# Changes to a minibinder against a phage tail terminator protein

The binder covers a patch of strands and loops on a phage tail terminator protein from Lacticaseibacillus. This surface mixes acidic side chains with aromatic, aliphatic and polar ones, along with an arginine. Nothing here has been made or tested in a laboratory: all structures and binding outcomes are predictions.

Target sequence: MDFAERLRDKINALGQPIQTILGTLTEKESAALTTMPGGQVIRSYMDGEMDKRLQYQYAIKCQAARSAVANVQLWAVTNLLESLETVPSRDGSYHFDSIMITSQPAQSNADEAGFYYWTVDFSADLTTFKKE

Starting binder, 70 residues: DNYEGVLGIEVYVKKNRIRVGLDFEKPGSQDYYAVWDKKKKKIIKLYKKTKKVSEKKAKKIVLEIIKKVQ

This is the structural model for those sequences.
């Protein structure tokens, strides 16, 4: 199920300064799309289709001097997430229904290395199809 | 509305799609269903696992329901 990959590609198509990766932020300046706990099957259908609500976090790691860049990028990604009408699957494994922001953009305290974290949390409603 | 032979109707309205299930075999069975694409304005998926209704009759019912919920 390639939704996270396709969403990462949509985010990177914005042309923002910090490239988004899947999974975990690096030790350097980075941005990541992360699958979060709390995903649910809302409904299962008799044909094997399912309605799922999955949880994600988008995060940017940067030093204080780059805070303006991170803030602009986080809001650009948030606006994209709120405006998305389609996120086409490459392999036909899902259909995108909607995204809802579940925690508005926020900035964390610095870590021991002086990096700040900029995050937005959201859910994605998908229809998944039975593997053939 | 009351449709002869239909034991239940399940309607799921999503942002870009509507799914309508009809129960002919038992309540909740959804042995006939249609998926409507709001942008294309057409049914993009049909499923029938029952002999208790003709395709023509079941399709007419789902199209009426889709019209009412838009």
């Amino acid at each position: 199920m390639d939704f996270a990959e396709r969403l990462r590609d949509k985010i990177n198509a914005l042309g923002q300064p910090i490239q988004t990766i899947l999974g975990t932020l690096t030790e350097k300046e980075s941005a990541a799309l992360t699958t979060m706990p709390g995903g649910q099957v809302i409904r299962s259908y008799m044909d094997g289709e399912m309605d799922k609500r999955l949880q994600y976090q988008y995060a940017i790691k940067c030093q204080a001097a780059r805070s303006a860049v991170a803030n602009v990028q986080l809001w650009a990604v948030t606006n994209l997430l709120e405006s998305l009408e389609t996120v086409p699957s490459r392999d036909g494994s899902y259909h995108f229904d909607s995204i809802m922001i579940t925690s508005q953009p926020a900035q964390s305290n610095a870590d021991e290395a002086g990096f700040y974290y900029w995050t937005v949390d959201f859910s994605a409603d998908l229809t998944t199809f039975k593997k053939e | 509305d009351n449709y002869e032979g239909v034991l239940g109707i399940e309607v799921y309205v999503k942002k870009n799609r509507i799914r309508v299930g009809l129960d002919f075999e038992k309540p909740g069975s959804q042995d006939y269903y249609a998926v409507w694409d709001k942008k294309k304005k057409k049914i993009i998926k049909l499923y029938k696992k029952t002999k208790k209704v003709s395709e023509k009759k079941a399709k007419k019912i789902v199209l009426e329901i889709i019209k009412k919920v838009q």

Each design is built on, and compared with, the best binder so far, called the template.

## K14D, E25Y and Q30A

The binder bearing K14D, E25Y and Q30A is predicted to fall far below the template. In the template, binder loop residue K14 forms a salt bridge with target D51 and a hydrogen bond to target T127. Binder E25 has no stable partner, and Q30 only grazes target Y45. The variant cannot be placed reliably on the target. Charge reversal at position 14 is the likeliest cause, though this design does not isolate it.

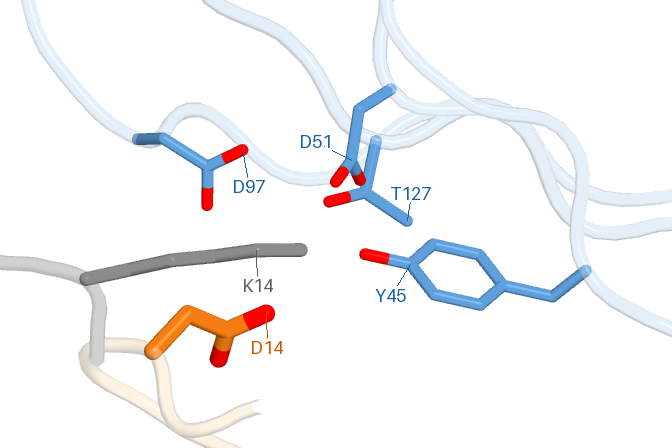
K14D with target Y45, D51, D97 and T127; close-ups show the old side chain in gray, the new in orange and target residues in blue. Dashes in these pictures mark polar contacts in a single prediction; only those that persist from model to model count as bonds in the text.

## R17K

R17K is a predicted loss for binding. R17, on the binder's second strand, lies against target H95 and hydrogen-bonds to it. The lysine variant has no dependable placement. Since the charge is preserved, arginine's flat guanidinium group may be what suits the histidine ring.

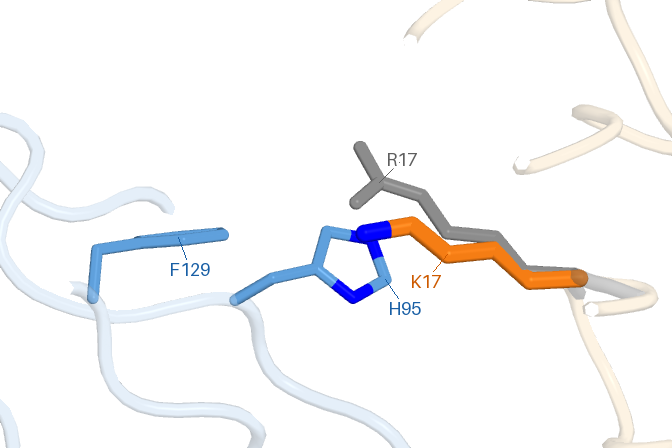
R17K, overlaid on the template's pose, with target H95 and F129.

## K14F

The computed outcome of K14F is a loss of binding to the target. Phenylalanine can reproduce neither lysine's salt bridge with target D51 nor its hydrogen bond to target T127. That plausibly explains the result, although the new complex is too uncertain to inspect.

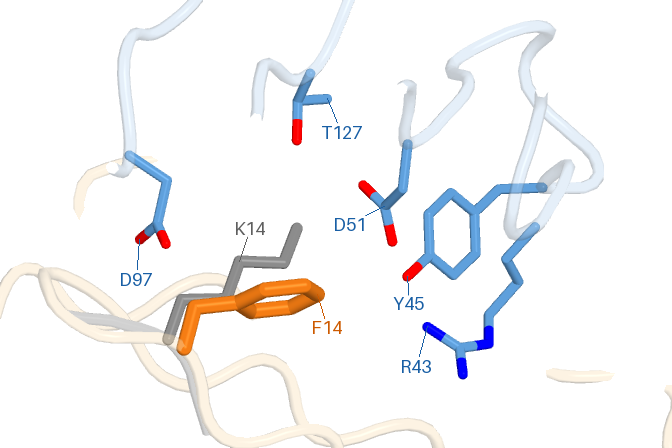
K14F with target R43, Y45, D51, D97 and T127.

## K14Y

Predicted binding with K14Y worsens sharply, and no clear binding mode emerges. Tyrosine offers a hydroxyl, but this apparently cannot replace a positive charge near target D51. The contacts do not explain why it fares worse than phenylalanine.

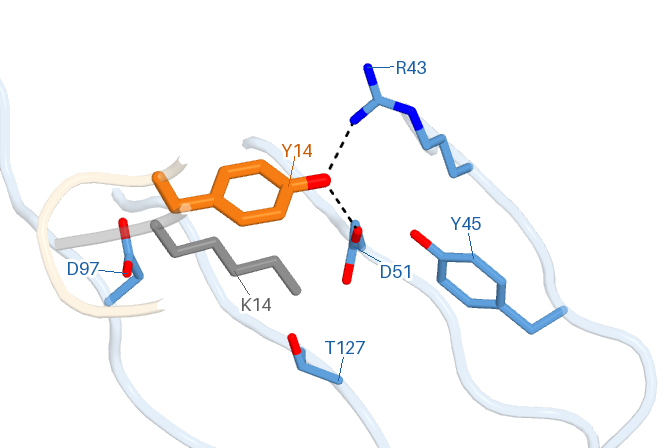
K14Y with target R43, Y45, D51, D97 and T127.

## K15E, R17F and R19E

The binder bearing K15E, R17F and R19E is expected to underperform the template by a wide margin. Binder loop residue K15 skims target L84, E85, D97 and S98, while R17 engages target H95. Binder R19, on the second strand, rests on target Y45 and forms salt bridges with target D47 and E49. The variant's position is unresolved. Replacing these basic residues with two acids and a phenylalanine probably clashes with the surface's negative charge.

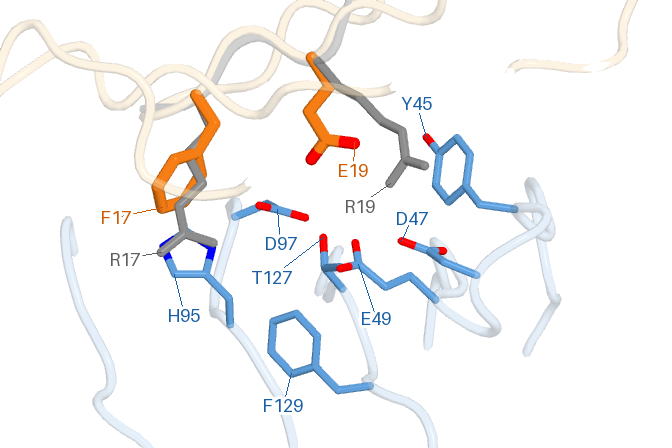
R19E and R17F, overlaid on the template's pose, with target Y45, D47, E49, H95, D97, T127 and F129.

## K15H

K15H is a modelled loss for binding and leaves the docking uncertain. Histidine is shorter than lysine and mostly neutral, so it may give up a loose attraction to target E85 and D97. The original contacts are too faint to settle this.

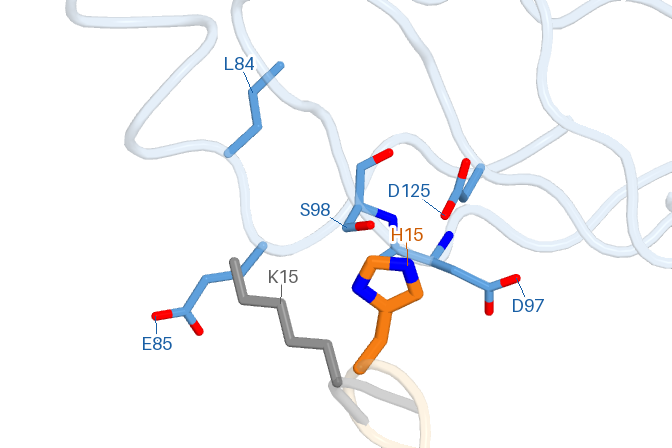
K15H, overlaid on the template's pose, with target L84, E85, D97, S98 and D125.

## R19E

The predicted outcome of R19E alone is a large loss of binding, with no trustworthy arrangement of the complex. Glutamate puts a negative charge where arginine pairs with target D47 and E49, presumably turning attraction into repulsion.

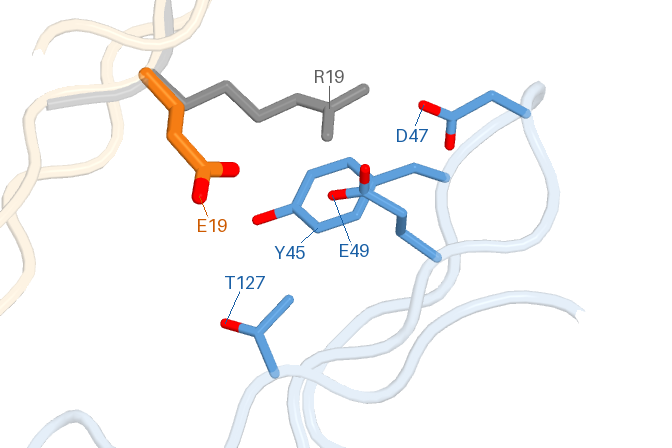
R19E, overlaid on the template's pose, with target Y45, D47, E49 and T127.

## R19Y

Computed binding with R19Y worsens, and the binder's placement is unclear. Tyrosine could in principle lie against target Y45, but it cannot form salt bridges with target D47 and E49. The milder loss than with glutamate suggests that removing this charge costs less than reversing it.

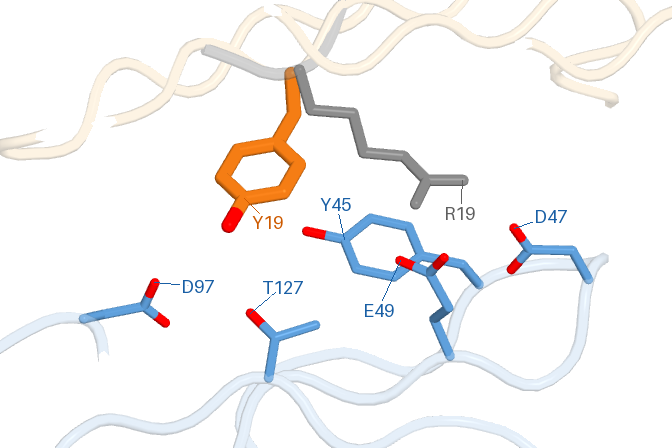
R19Y, overlaid on the template's pose, with target Y45, D47, E49, D97 and T127.

## R19P

The binder bearing R19P is predicted to do far worse than the template and finds no convincing fit. Proline removes the charge behind the same salt bridges. It also lacks the backbone NH used in strand pairing, so it may distort the binder's sheet.

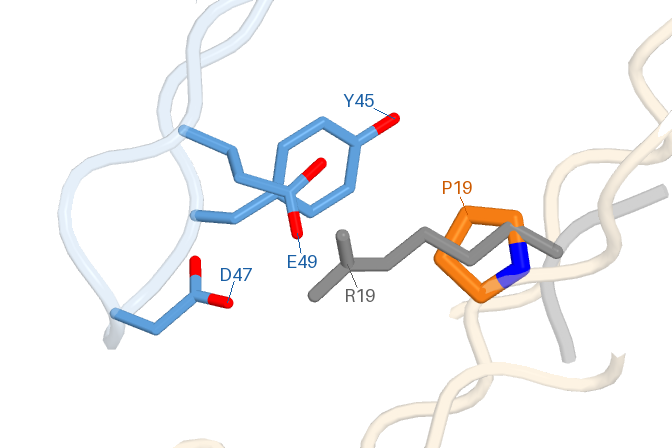
R19P with target Y45, D47 and E49.

## G21L

G21L is a large predicted gain for binding. G21, on the binder's second strand, makes no lasting contact, whereas leucine reaches target Y45. Elsewhere, binder Y47 gains contact with target M46, and binder R19 loses its salt bridge with target D47. Covering the target's aromatic ring with a hydrophobic side chain seems to outweigh that loss, and leucine may also steady the strand. This design becomes the template.

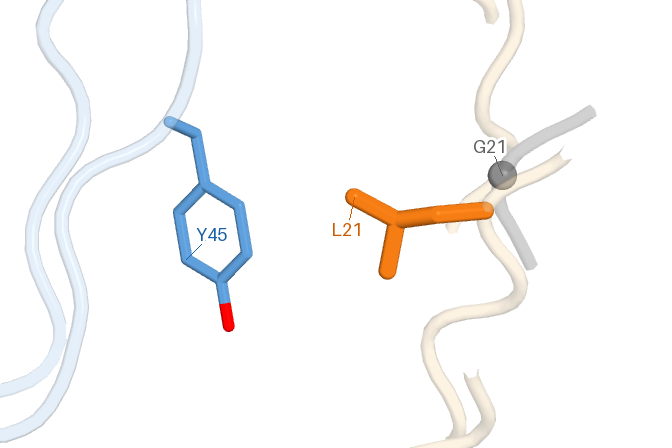
G21L with target Y45.

## K14D

The modelled outcome of K14D alone is a large loss of binding. In this template, K14 forms salt bridges with target D51 and D97 and a hydrogen bond to target T127. Aspartate loses these and sits near the like charge of D97. Binder R19 picks up target D51 and T127, apparently without compensating, while binder Y33 loses its hydrogen bond to target D47.

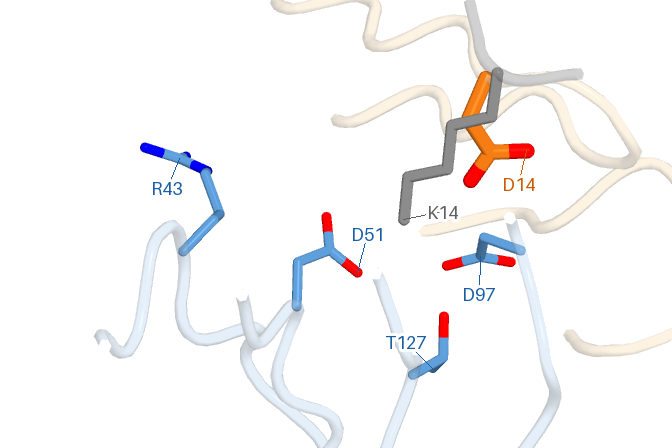
K14D with target R43, D51, D97 and T127.

## L21F, Q30M and K39R

Binding with L21F, Q30M and K39R is predicted to worsen greatly. In the template, binder L21 covers target Y45, Q30 brushes target M46, and loop residue K39 forms a salt bridge with target E85. The variant yields no reliable complex. A rigid phenylalanine may fit poorly in leucine's space, but either loop change could contribute.

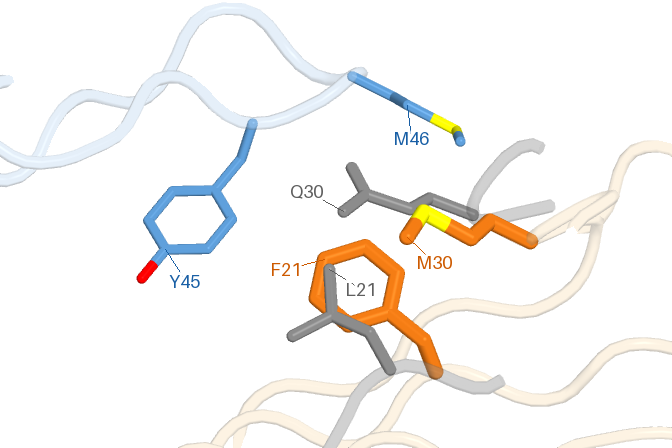
L21F and Q30M with target Y45 and M46.

## E10K, N16K and L21F

The binder bearing E10K, N16K and L21F is computed to trail the template badly, and its orientation is uncertain. E10, on the binder's first strand, has no steady partner, and loop residue N16 only just reaches target E85 and D97. Suspicion falls on L21F, shared with the previous design, although it is never tried alone.

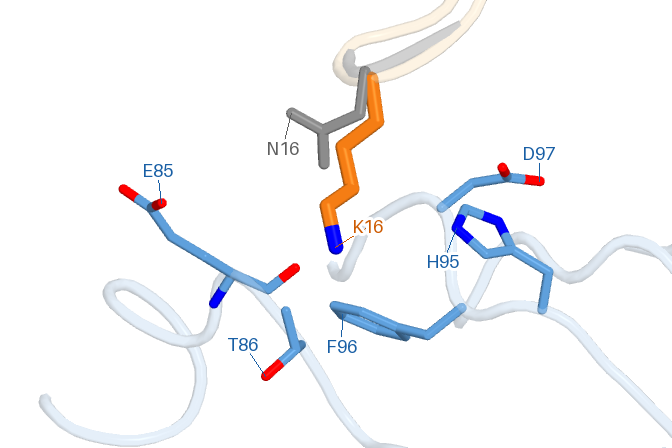
N16K, overlaid on the template's pose, with target E85, T86, H95, F96 and D97.

## K15M, Y33D and Y47R

The combination of K15M, Y33D and Y47R is a predicted gain for binding. Binder M15 settles against target E85 and S98, which lysine only skims. On the fourth strand, binder Y47 lies against target M46 and D47; arginine keeps the D47 contact and adds a salt bridge to it. Binder Q30 also gains a hydrogen bond to the backbone of target M46.

On the third strand, Y33D gives up packing with target Y45 and D47 and a hydrogen bond to D47, placing an acid near that residue instead. This looks unfavorable, but the individual effects cannot be separated. All three changes pass into the template.

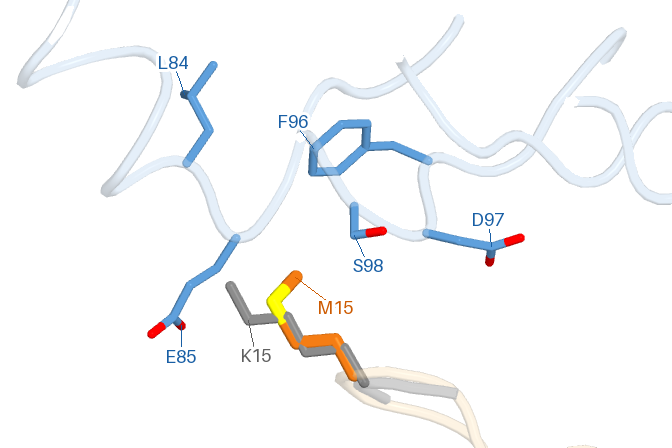
K15M with target L84, E85, F96, D97 and S98.

## K14T, M15K and Y32A

The expected outcome of K14T, M15K and Y32A is a large loss of binding. Binder T14 hydrogen-bonds to target D97 but lacks lysine's salt bridges and its bond to target T127. Binder K15 keeps contact with target S98 but not E85, and position 32 has no steady contact either way. Binder N16 shifts its hydrogen bond from the backbone of target E85 to that of D97, and binder R47 no longer nestles against target D47. The other results at position 14 make the missing lysine a likely contributor.

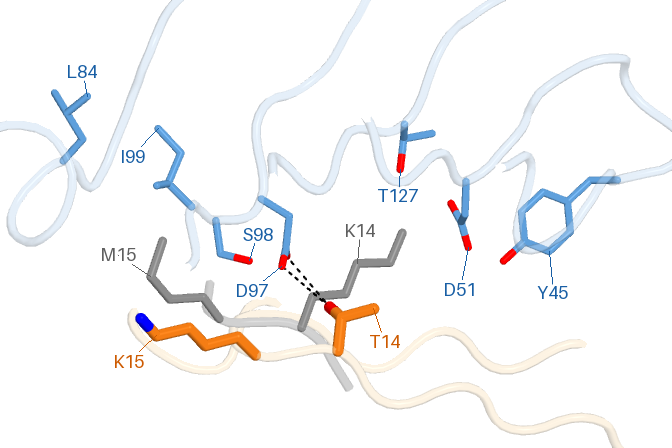
K14T and M15K with target Y45, D51, L84, D97, S98, I99 and T127.

## R19K

Predicted binding with R19K improves. Lysine keeps the contact with target Y45 and the salt bridge with E49, exchanges target D47 for D51, and adds a hydrogen bond to target T127. Binder D33 now meets target Y45 and hydrogen-bonds to the backbone of M46.

In return, binder Y12 leaves target Y45, while binder K14 loses its salt bridge with target D97 and its bond to T127, and nears the like charge of target R43. The shorter cation at position 19 seems to allow a better overall arrangement. R19K joins the template.

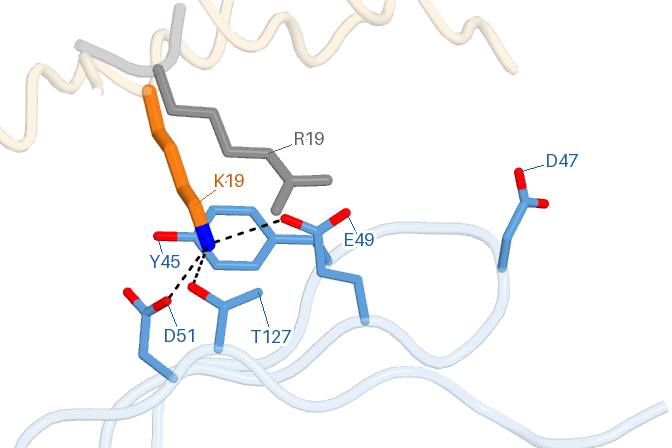
R19K with target Y45, D47, E49, D51 and T127.

## M15L

The binder bearing M15L is predicted to perform much like the template. Leucine stays against target E85 but loses S98, suggesting that this second contact is dispensable. The template keeps methionine.

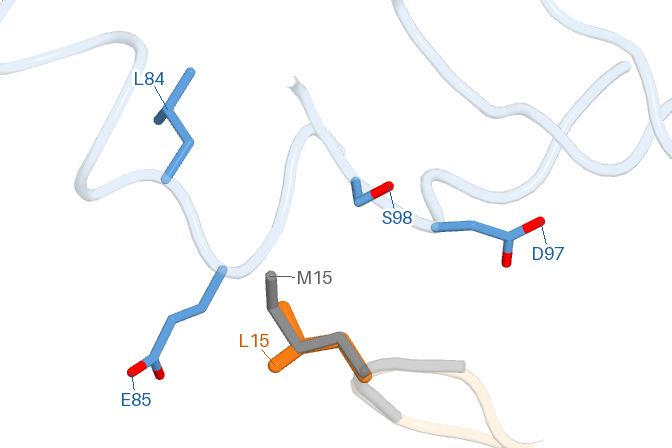
M15L with target L84, E85, D97 and S98.

## K15M, R19K, G21L, Y33D and Y47R together

The best design overall carries these five changes. It has a confidently modelled interface and is predicted to bind far better than the starting binder.

Final sequence: DNYEGVLGIEVYVKMNRIKVLLDFEKPGSQDYDAVWDKKKKKIIKLRKKTKKVSEKKAKKIVLEIIKKVQ

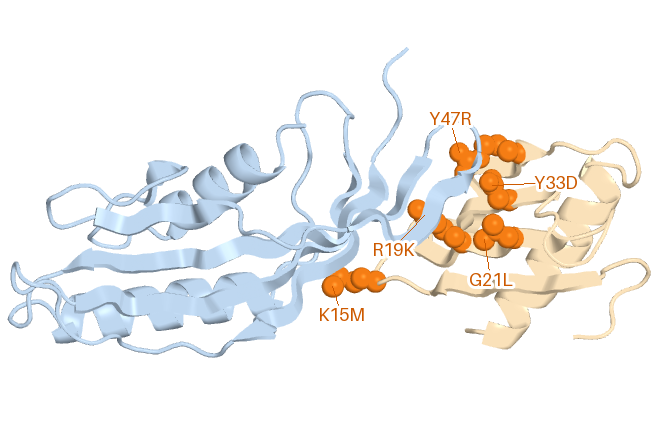
The final complex, with the target in pale blue, the binder in pale orange and side chains that differ from the start as orange spheres.

## What this target wants from a binder

The predictions favor positive charges facing the target's acids, with hydrophobic cover beside them. Binder K14 pairs with target D51, and K19 with target E49 and D51. At position 19, lysine does better than arginine, whereas position 17 prefers arginine against target H95, so the two are not interchangeable. Leucine at binder position 21, covering target Y45, gives the largest predicted gain from a single change.

Around this core, methionine or leucine at binder position 15 suits the surface at target E85. Binder D33 and R47 finish hydrogen-bonded to the backbone of target M46, with R47 also pairing with target E49, though they are supported only as a set with M15.

The predictions argue against acidic or aromatic residues at binder positions 14 and 19, proline at 19 and histidine at 15. Threonine at 14 and phenylalanine at 21 also look worth avoiding, on the weaker evidence of combined changes.